Substitutions in a minibinder against a C-type lysozyme inhibitor domain protein

Target sequence: MASLAFALLLATAAHAEDAAVTAKFACADDKSIAANFGSDNVELSLSDGREMTLPQVISGSGARYANSDESVVFWNKGNTAFITEGPDETMTYADCTTD

Starting binder sequence: MSEEEMLKNFKEAIEYLKKFYNANLGYKEYGNVLILIFVYNGGKKRRSVTFDKEDLKKLSKEETFERVDEKFYELYEKYKHELQ

Modelled complex:
């Protein structure tokens, strides 16, 4: 019964590295963003101590994530990102980049 | 195309949409992005979409109009139930 040996070895290709992608962005003014990208949201840990989960929303380019009233917006394209906050869309985390 | 030409095309698309939808639209420019802003319900609600300038620079004037119109239409359709 030698036919079972090869089937076991292929379990190494489980690729449990599903859609979860992480990145750490270094921003202006010594701020930073740690992001864990999900399929339809992003989990953020900000250098000011806040943690939040933002659903993905409509964007013209890149990926845009915002809470329901868009008082916090995280935008990401390639290695760049920013966060805007408040009704005036103040860029509180600017010029964020990751390697 | 140049950033100046791209920005002109983007602004013209917004002016058309303001008239066509009778909508309060504006934009903000931050580094390499342009943010289209839709304000409604007497200023109490706002929604926006973000465009990368390098993507827009690859478009003709007509394509810029179509892209901005398409994205504003998507935004409008998603949130029109909130309109007073």
């Amino acid at each position: 019964m030698a036919s079972l040996a090869f089937a076991l070895l292929l379990a190494t290709a489980a690729h449990a590295e599903d859609a979860a992608v992480t990145a750490k962005f270094a921003c202006a003014d010594d701020k930073s963003i740690a992001a864990n990208f999900g399929s339809d949201n992003v989990e953020l840990s900000l250098s000011d101590g806040r943690e939040m989960t933002l659903p993905q929303v409509i964007s013209g380019s890149g990926a845009r994530y915002a809470n329901s009233d868009e008082s916090v917006v995280f935008w990401n394209k390639g290695n760049t990102a920013f966060i805007t906050e408040g009704p005036d869309e103040t860029m509180t985390y600017a010029d964020c980049t990751t390697d | 195309m140049s950033e100046e030409e791209m920005l002109k095309n983007f602004k013209e698309a917004i002016e058309y949409l303001k008239k066509f939808y009778n909508a309060n639209l504006g934009y903000k420019e931050y580094g390499n992005v342009l943010i289209l802003i839709f304000v409604y319900n007497g200023g109490k609600k706002r929604r926006s979409v973000t465009f990368d300038k390098e993507d827009l620079k690859k478009l003709s004037k007509e394509e810029t109009f179509e892209r901005v119109d398409e994205k504003f239409y998507e935004l409008y359709e998603k949130y029109k139930h909130e309109l007073q």

The target is a C-type lysozyme inhibitor domain-containing protein from Hyphomicrobiales, possibly a single domain of it, and the binder is an 84-residue minibinder. All structures and binding effects here are computed, not measured, and may be mistaken.

The site includes a target loop running from I58 to S61, the nonpolar side chains of W75, F82 and M91, and the charged R64, E70, K77 and E89. Strand 3 of the starting binder lies along that loop, making backbone hydrogen bonds with G60 and S61. Binder strand 2 and the loop before it cover the nonpolar residues, while helix 3 rests against target I58 and G60. Each trial is made on the best design so far, called the parent, and is compared with it. Substitutions are always in the binder.

Trial 1. S48->D is predicted to bind worse. In strand 3 of the parent, S48 hydrogen-bonds to target R64, E70 and E89. Aspartate brings a negative charge between two glutamates, and repulsion plausibly outweighs any attraction to the arginine. The variant cannot be placed reliably on the target, so its own contacts are unknown.

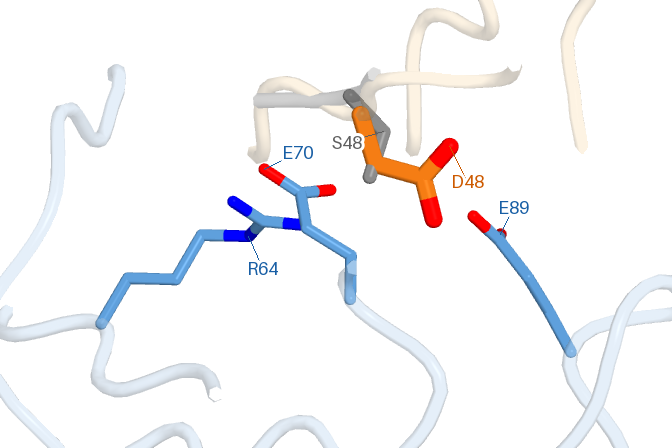
S48->D laid onto the parent's pose near target R64, E70 and E89, with the old side chain gray, the new one orange and target residues blue. Dashes in these pictures mark polar contacts in a single prediction; a bond that most other predictions lack is treated as absent in the text.

Trial 2. With T50->I, computed binding goes down. Binder T50 anchors strand 3 through backbone hydrogen bonds to target S59, G60 and S61, and its side chain lies against W75. Isoleucine keeps the branched shape but replaces the hydroxyl with a larger, nonpolar group. No dependable complex emerges, so a need for small size or polarity is only an inference.

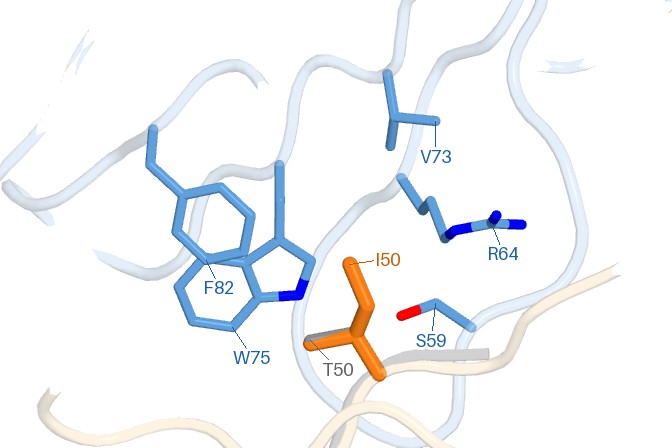
T50->I with target S59, R64, V73, W75 and F82.

Trial 3. V33->Y + T50->L + D55->W is expected to give a weaker binder. In the parent, V33 of strand 2 sits on target W75 and F82, and D55 of helix 2 makes a hydrogen bond to target S61 and a salt bridge to K77. All three side chains grow, and the charge that pairs with K77 disappears. The binding mode becomes uncertain, and the loss cannot be assigned to any one substitution.

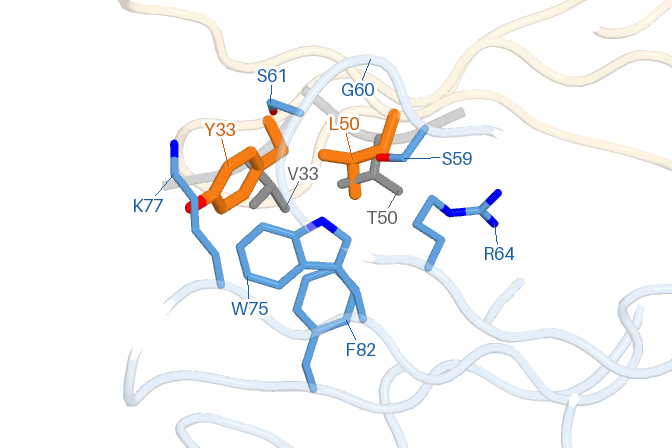
T50->L and V33->Y with target S59, G60, S61, R64, W75, K77 and F82.

Trial 4. S48->W lowers computed binding. Tryptophan removes the serine hydroxyl and puts a large ring system among target R64, E70 and E89. The model finds no convincing placement for it. Taken with the aspartate result, this suggests that the charged cluster suits a small, neutral hydrogen-bonding residue.

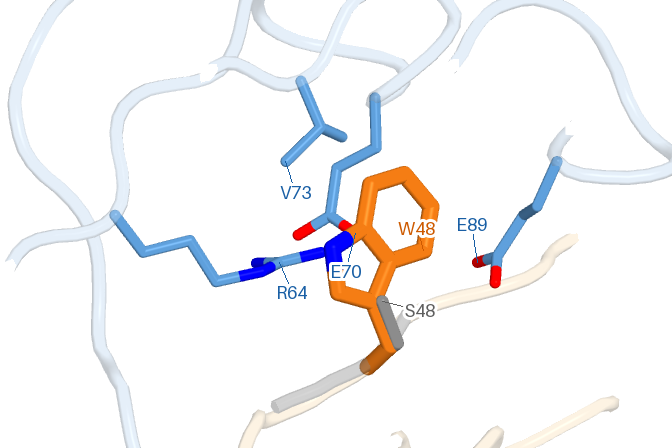
S48->W laid onto the parent's pose, with target R64, E70, V73 and E89.

Trial 5. The Y79->Q variant is predicted to bind worse. Binder Y79, in helix 3, only grazes target E70, which hardly explains the decline or the variant's uncertain position on the target. The ring may instead help support the binder's own fold.

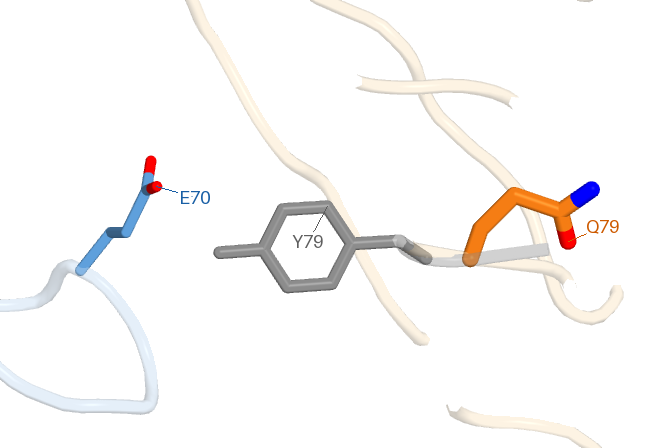
Y79->Q beside target E70.

Trial 6. T50->Y is expected to make a weaker binder. An aromatic ring replaces the compact threonine next to target W75, just where strand 3 pairs with the target loop. The complex is too uncertain to read new contacts from, but the result again suggests that extra bulk is unwelcome here.

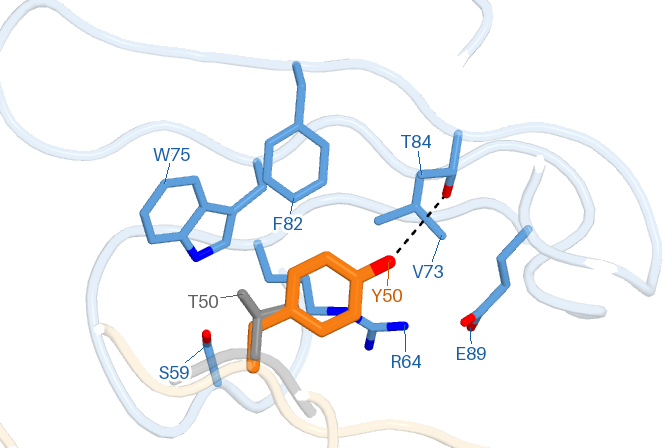
T50->Y with target S59, R64, V73, W75, F82, T84 and E89.

Trial 7. F20->K is predicted to bind better, and the variant becomes the parent. Position 20 is in binder helix 1, and neither residue makes a lasting contact with the target, so the interface offers no explanation. Lysine may suit the binder's surface or overall charge better than phenylalanine does.

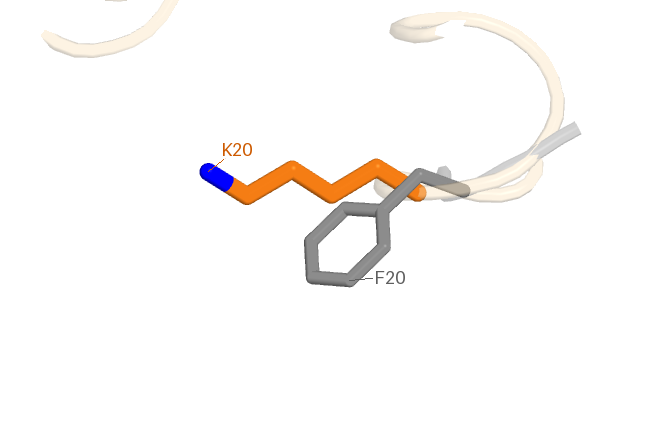
F20->K, with no target residue near enough to be drawn.

Trial 8. Computed binding goes down with Y30->F + V33->A + D55->S. In the binder loop, F30 lies against target T84, E89 and M91 but lacks the hydroxyl that bonds to the E89 backbone. Binder A33 still reaches target F82 but no longer W75. Binder S55 makes a hydrogen bond to target K77 in place of the salt bridge, and the bond to S61 is gone. Each substitution gives something up, and their shares cannot be separated.

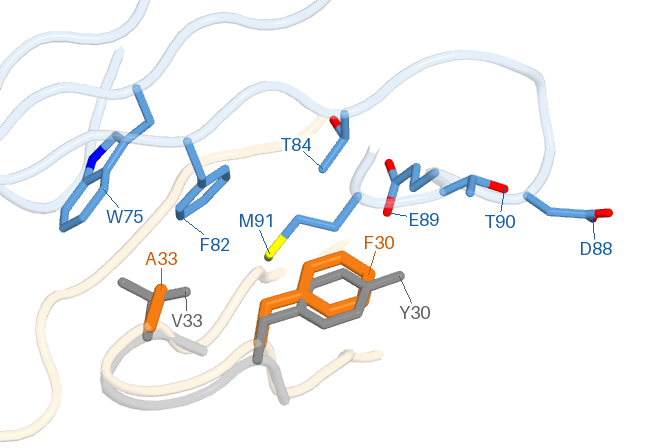
Y30->F and V33->A with target W75, F82, T84, D88, E89, T90 and M91.

Trial 9. T50->I, now on the parent carrying K20, is again predicted to bind worse. This time the contacts can be read: the backbone bonds to target S59, G60 and S61 survive, and isoleucine touches R64 and F82 as well as W75. The wider contact brings no benefit, perhaps because a larger, wholly nonpolar group fits poorly beside the charged R64.

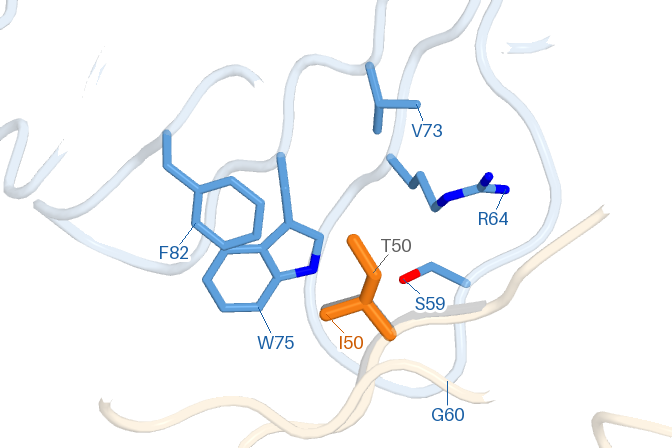
T50->I with target S59, G60, R64, V73, W75 and F82.

Trial 10. I35->Y is expected to give a far weaker binder. In strand 2 of the parent, I35 only brushes target E89, so there is little direct contact to lose. The tyrosine variant has no trustworthy bound arrangement. A likely reading is that the ring needs more room than the interface provides.

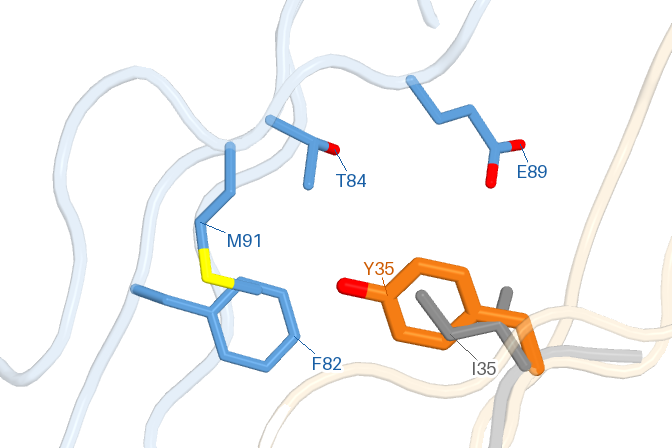
I35->Y laid onto the parent's pose, with target F82, T84, E89 and M91.

Trial 11. With V49->L, computed binding goes up sharply, and the substitution is carried forward. Both residues lie against target I58 and S59 from strand 3, but leucine reaches farther and may fill the space more snugly. Elsewhere, binder K71 gains a hydrogen bond to the target S59 backbone, while binder D55 loses its bond to S61. A large predicted gain can thus come with no new partners for the substituted residue.

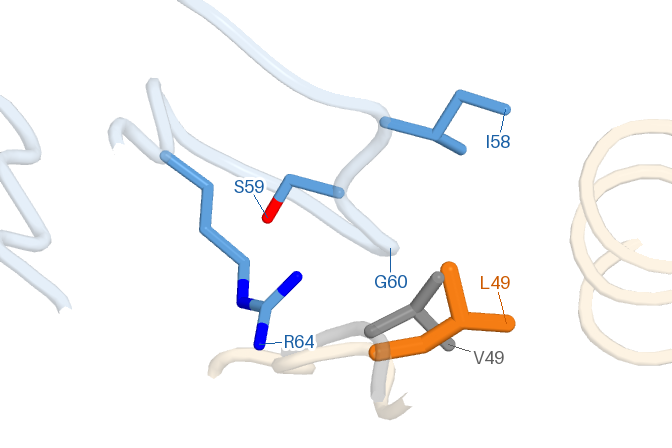
V49->L with target I58, S59, G60 and R64.

Trial 12. I35->S leaves computed binding about the same, and the parent is retained. Serine gives up the faint contact with target E89 and makes no steady one of its own. Nearby, binder Y30 moves its hydrogen bond from the E89 backbone to the side chain and meets target T84. Binder K28 gains a bond to the E89 backbone, and binder R46 loses one to the backbone of target P87. These shifts appear to cancel.

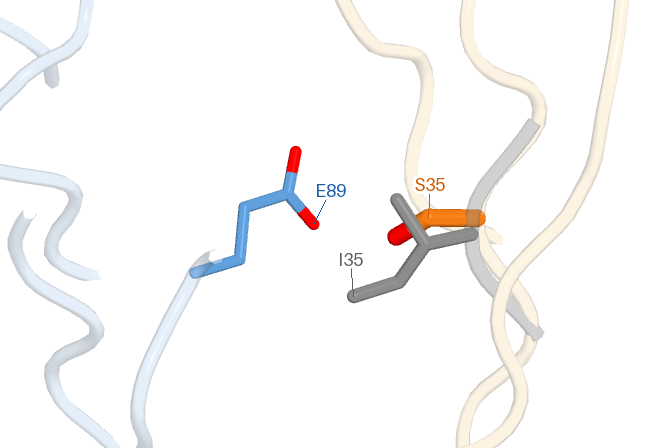
I35->S beside target E89.

Trial 13. Y30->F on its own is predicted to bind worse. The ring stays on target M91, but both the hydrogen bond to the E89 backbone and the packing against E89 disappear. Since the two residues differ only by a hydroxyl, that group probably helps fasten this binder loop to the target.

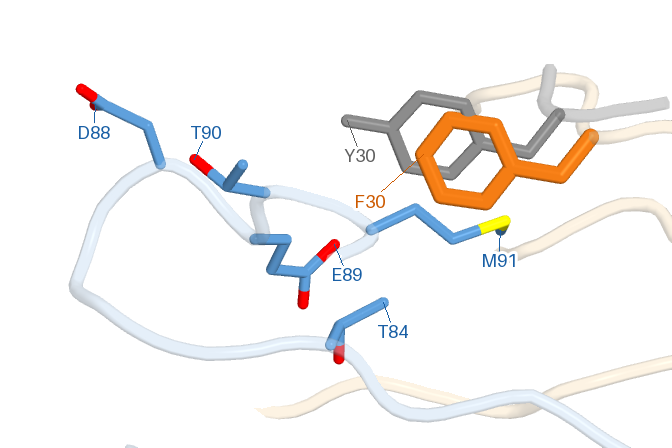
Y30->F with target T84, D88, E89, T90 and M91.

Trial 14. G31->E is expected to make a stronger binder and joins the parent. Glycine in this loop has no steady target contact, and glutamate comes near target D95, a pairing of like charges that cannot explain the gain. Its neighbours may matter more: binder Y30 trades packing on target E89 for a hydrogen bond to the M91 backbone, while binder I35 and R46 settle against target E89 and P87, respectively. Replacing a flexible glycine may steady the loop.

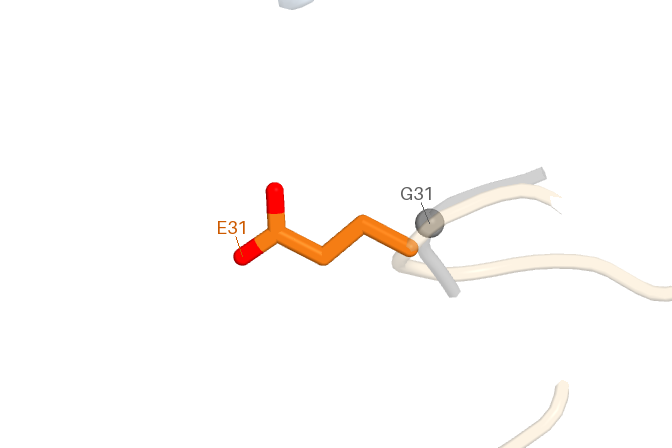
G31->E, with no target residue close enough to appear.

Trial 15. I35->S + R67->F + K78->R raises computed binding, and all three are kept. Binder S35 now hydrogen-bonds to target E89, which isoleucine only rests against. In helix 3, F67 lightly touches target G60 where arginine has no steady contact, and R78 lies on target I58 as lysine does. Binder I37 gains contact with E89, and binder T50 and D55 gain hydrogen bonds to target R64 and S61, respectively. Binder Y30 and K71 lose their bonds to the target backbone, and binder D52 leaves target W75. No single substitution can be credited, particularly as I35->S alone is neutral on an earlier parent.

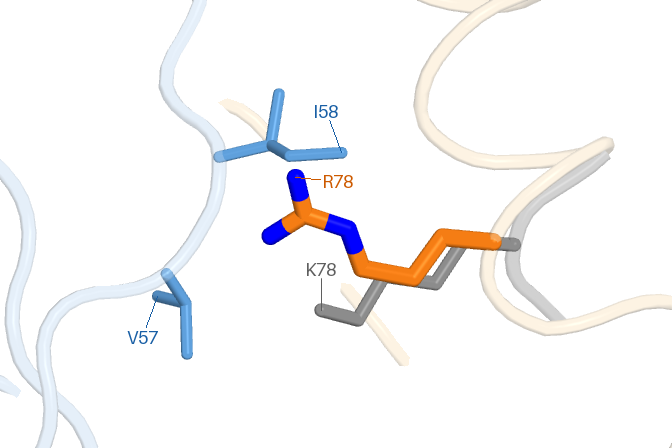
K78->R with target V57 and I58.

Trial 16. The L75->W variant is predicted to bind far worse. Binder L75, in helix 3, just reaches target I58, and tryptophan makes fuller contact with it. Binder D52 regains contact with target W75, while binder I37 loses target E89. These modest changes do not account for so large a drop. The bulky ring may disturb how helix 3 sits against the binder's strands.

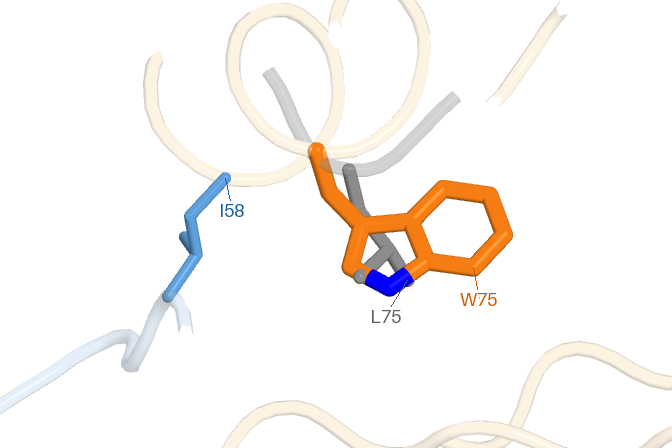
Binder L75->W beside target I58.

Trial 17. Computed binding goes down when T50->Y is made on the current parent. Tyrosine preserves the backbone bonds to the target loop, contacts target R64, V73, W75 and F82, and hydrogen-bonds to T84. However, the threonine's hydrogen bond to R64 is lost, as is the bond from binder D55 to target S61. As with isoleucine, the larger residue touches more of the target, but probably at the cost of crowding.

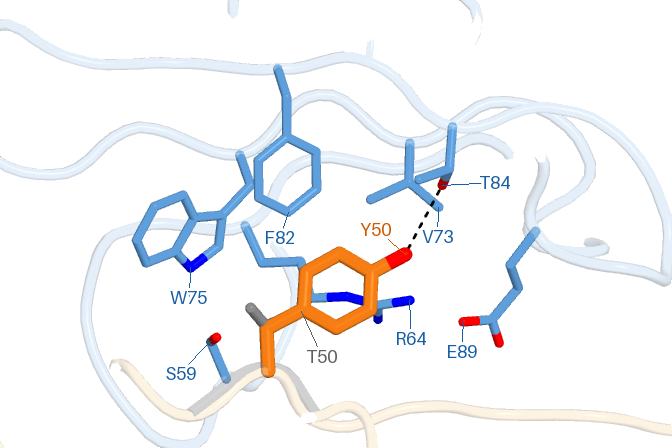
T50->Y among target S59, R64, V73, W75, F82, T84 and E89.

Trial 18. L49->Y is expected to give a much weaker binder. The parent's leucine fits against target I58 and S59, whereas the tyrosine variant cannot be positioned with any certainty. Across valine, leucine and tyrosine, the results suggest a space that rewards a slightly longer aliphatic chain but cannot take a rigid ring with a polar tip.

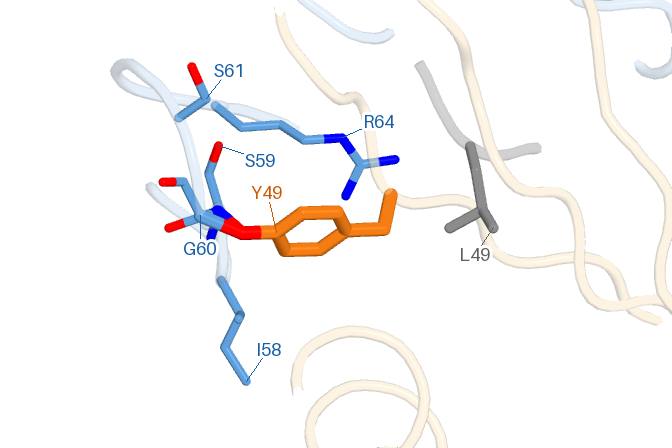
L49->Y with target I58, S59, G60, S61 and R64.

The best design overall comes from trial 15 and carries F20->K + G31->E + I35->S + V49->L + R67->F + K78->R. It is predicted to bind far better than the start, and its interface is modelled with confidence.

Final binder sequence: MSEEEMLKNFKEAIEYLKKKYNANLGYKEYENVLSLIFVYNGGKKRRSLTFDKEDLKKLSKEETFEFVDEKFYELYERYKHELQ

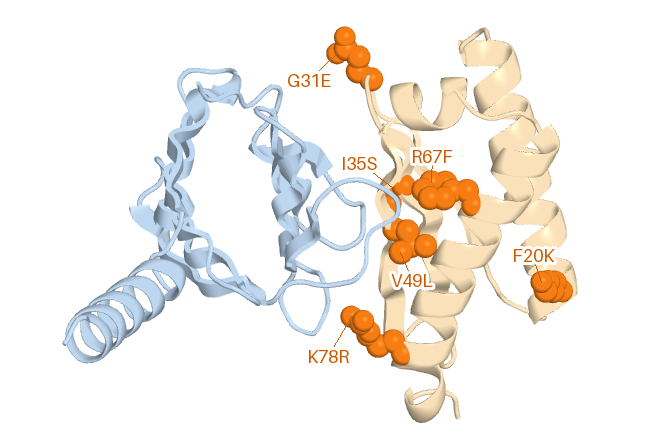
The whole final complex, with the target pale blue, the binder pale orange and side chains that differ from the start as orange spheres.

The predictions favor a binder whose strand 3 bonds through its backbone to target S59, G60 and S61, with closely sized side chains at positions 48 to 50. Among the residues tried, they prefer a small, neutral serine at 48 amid target R64, E70 and E89, leucine at 49 against I58 and S59, and a compact threonine at 50 beside R64 and W75. Leucine at 49 gives the clearest predicted gain from a single substitution.

Around that strand, the predictions favor tyrosine at binder position 30, with its ring on target M91 and its hydroxyl bonded to E89. Binder position 35 accepts either serine or isoleucine. The best design also keeps V33 on target W75 and F82, and the acidic D52 and D55 paired with target K77, although V33 and D55 are changed only in combinations and D52 is never varied. Binder K20 and E31 improve computed binding, apparently indirectly, while the separate value of F67 and R78 is unknown.

The predictions argue against aspartate or tryptophan at binder position 48, larger residues at 50, tyrosine at 35 or 49, tryptophan at 75, glutamine at 79 and removal of the Y30 hydroxyl. On this target, modelled binding appears to depend more on side chains that fit the available space and preserve the polar contacts than on how much surface they touch.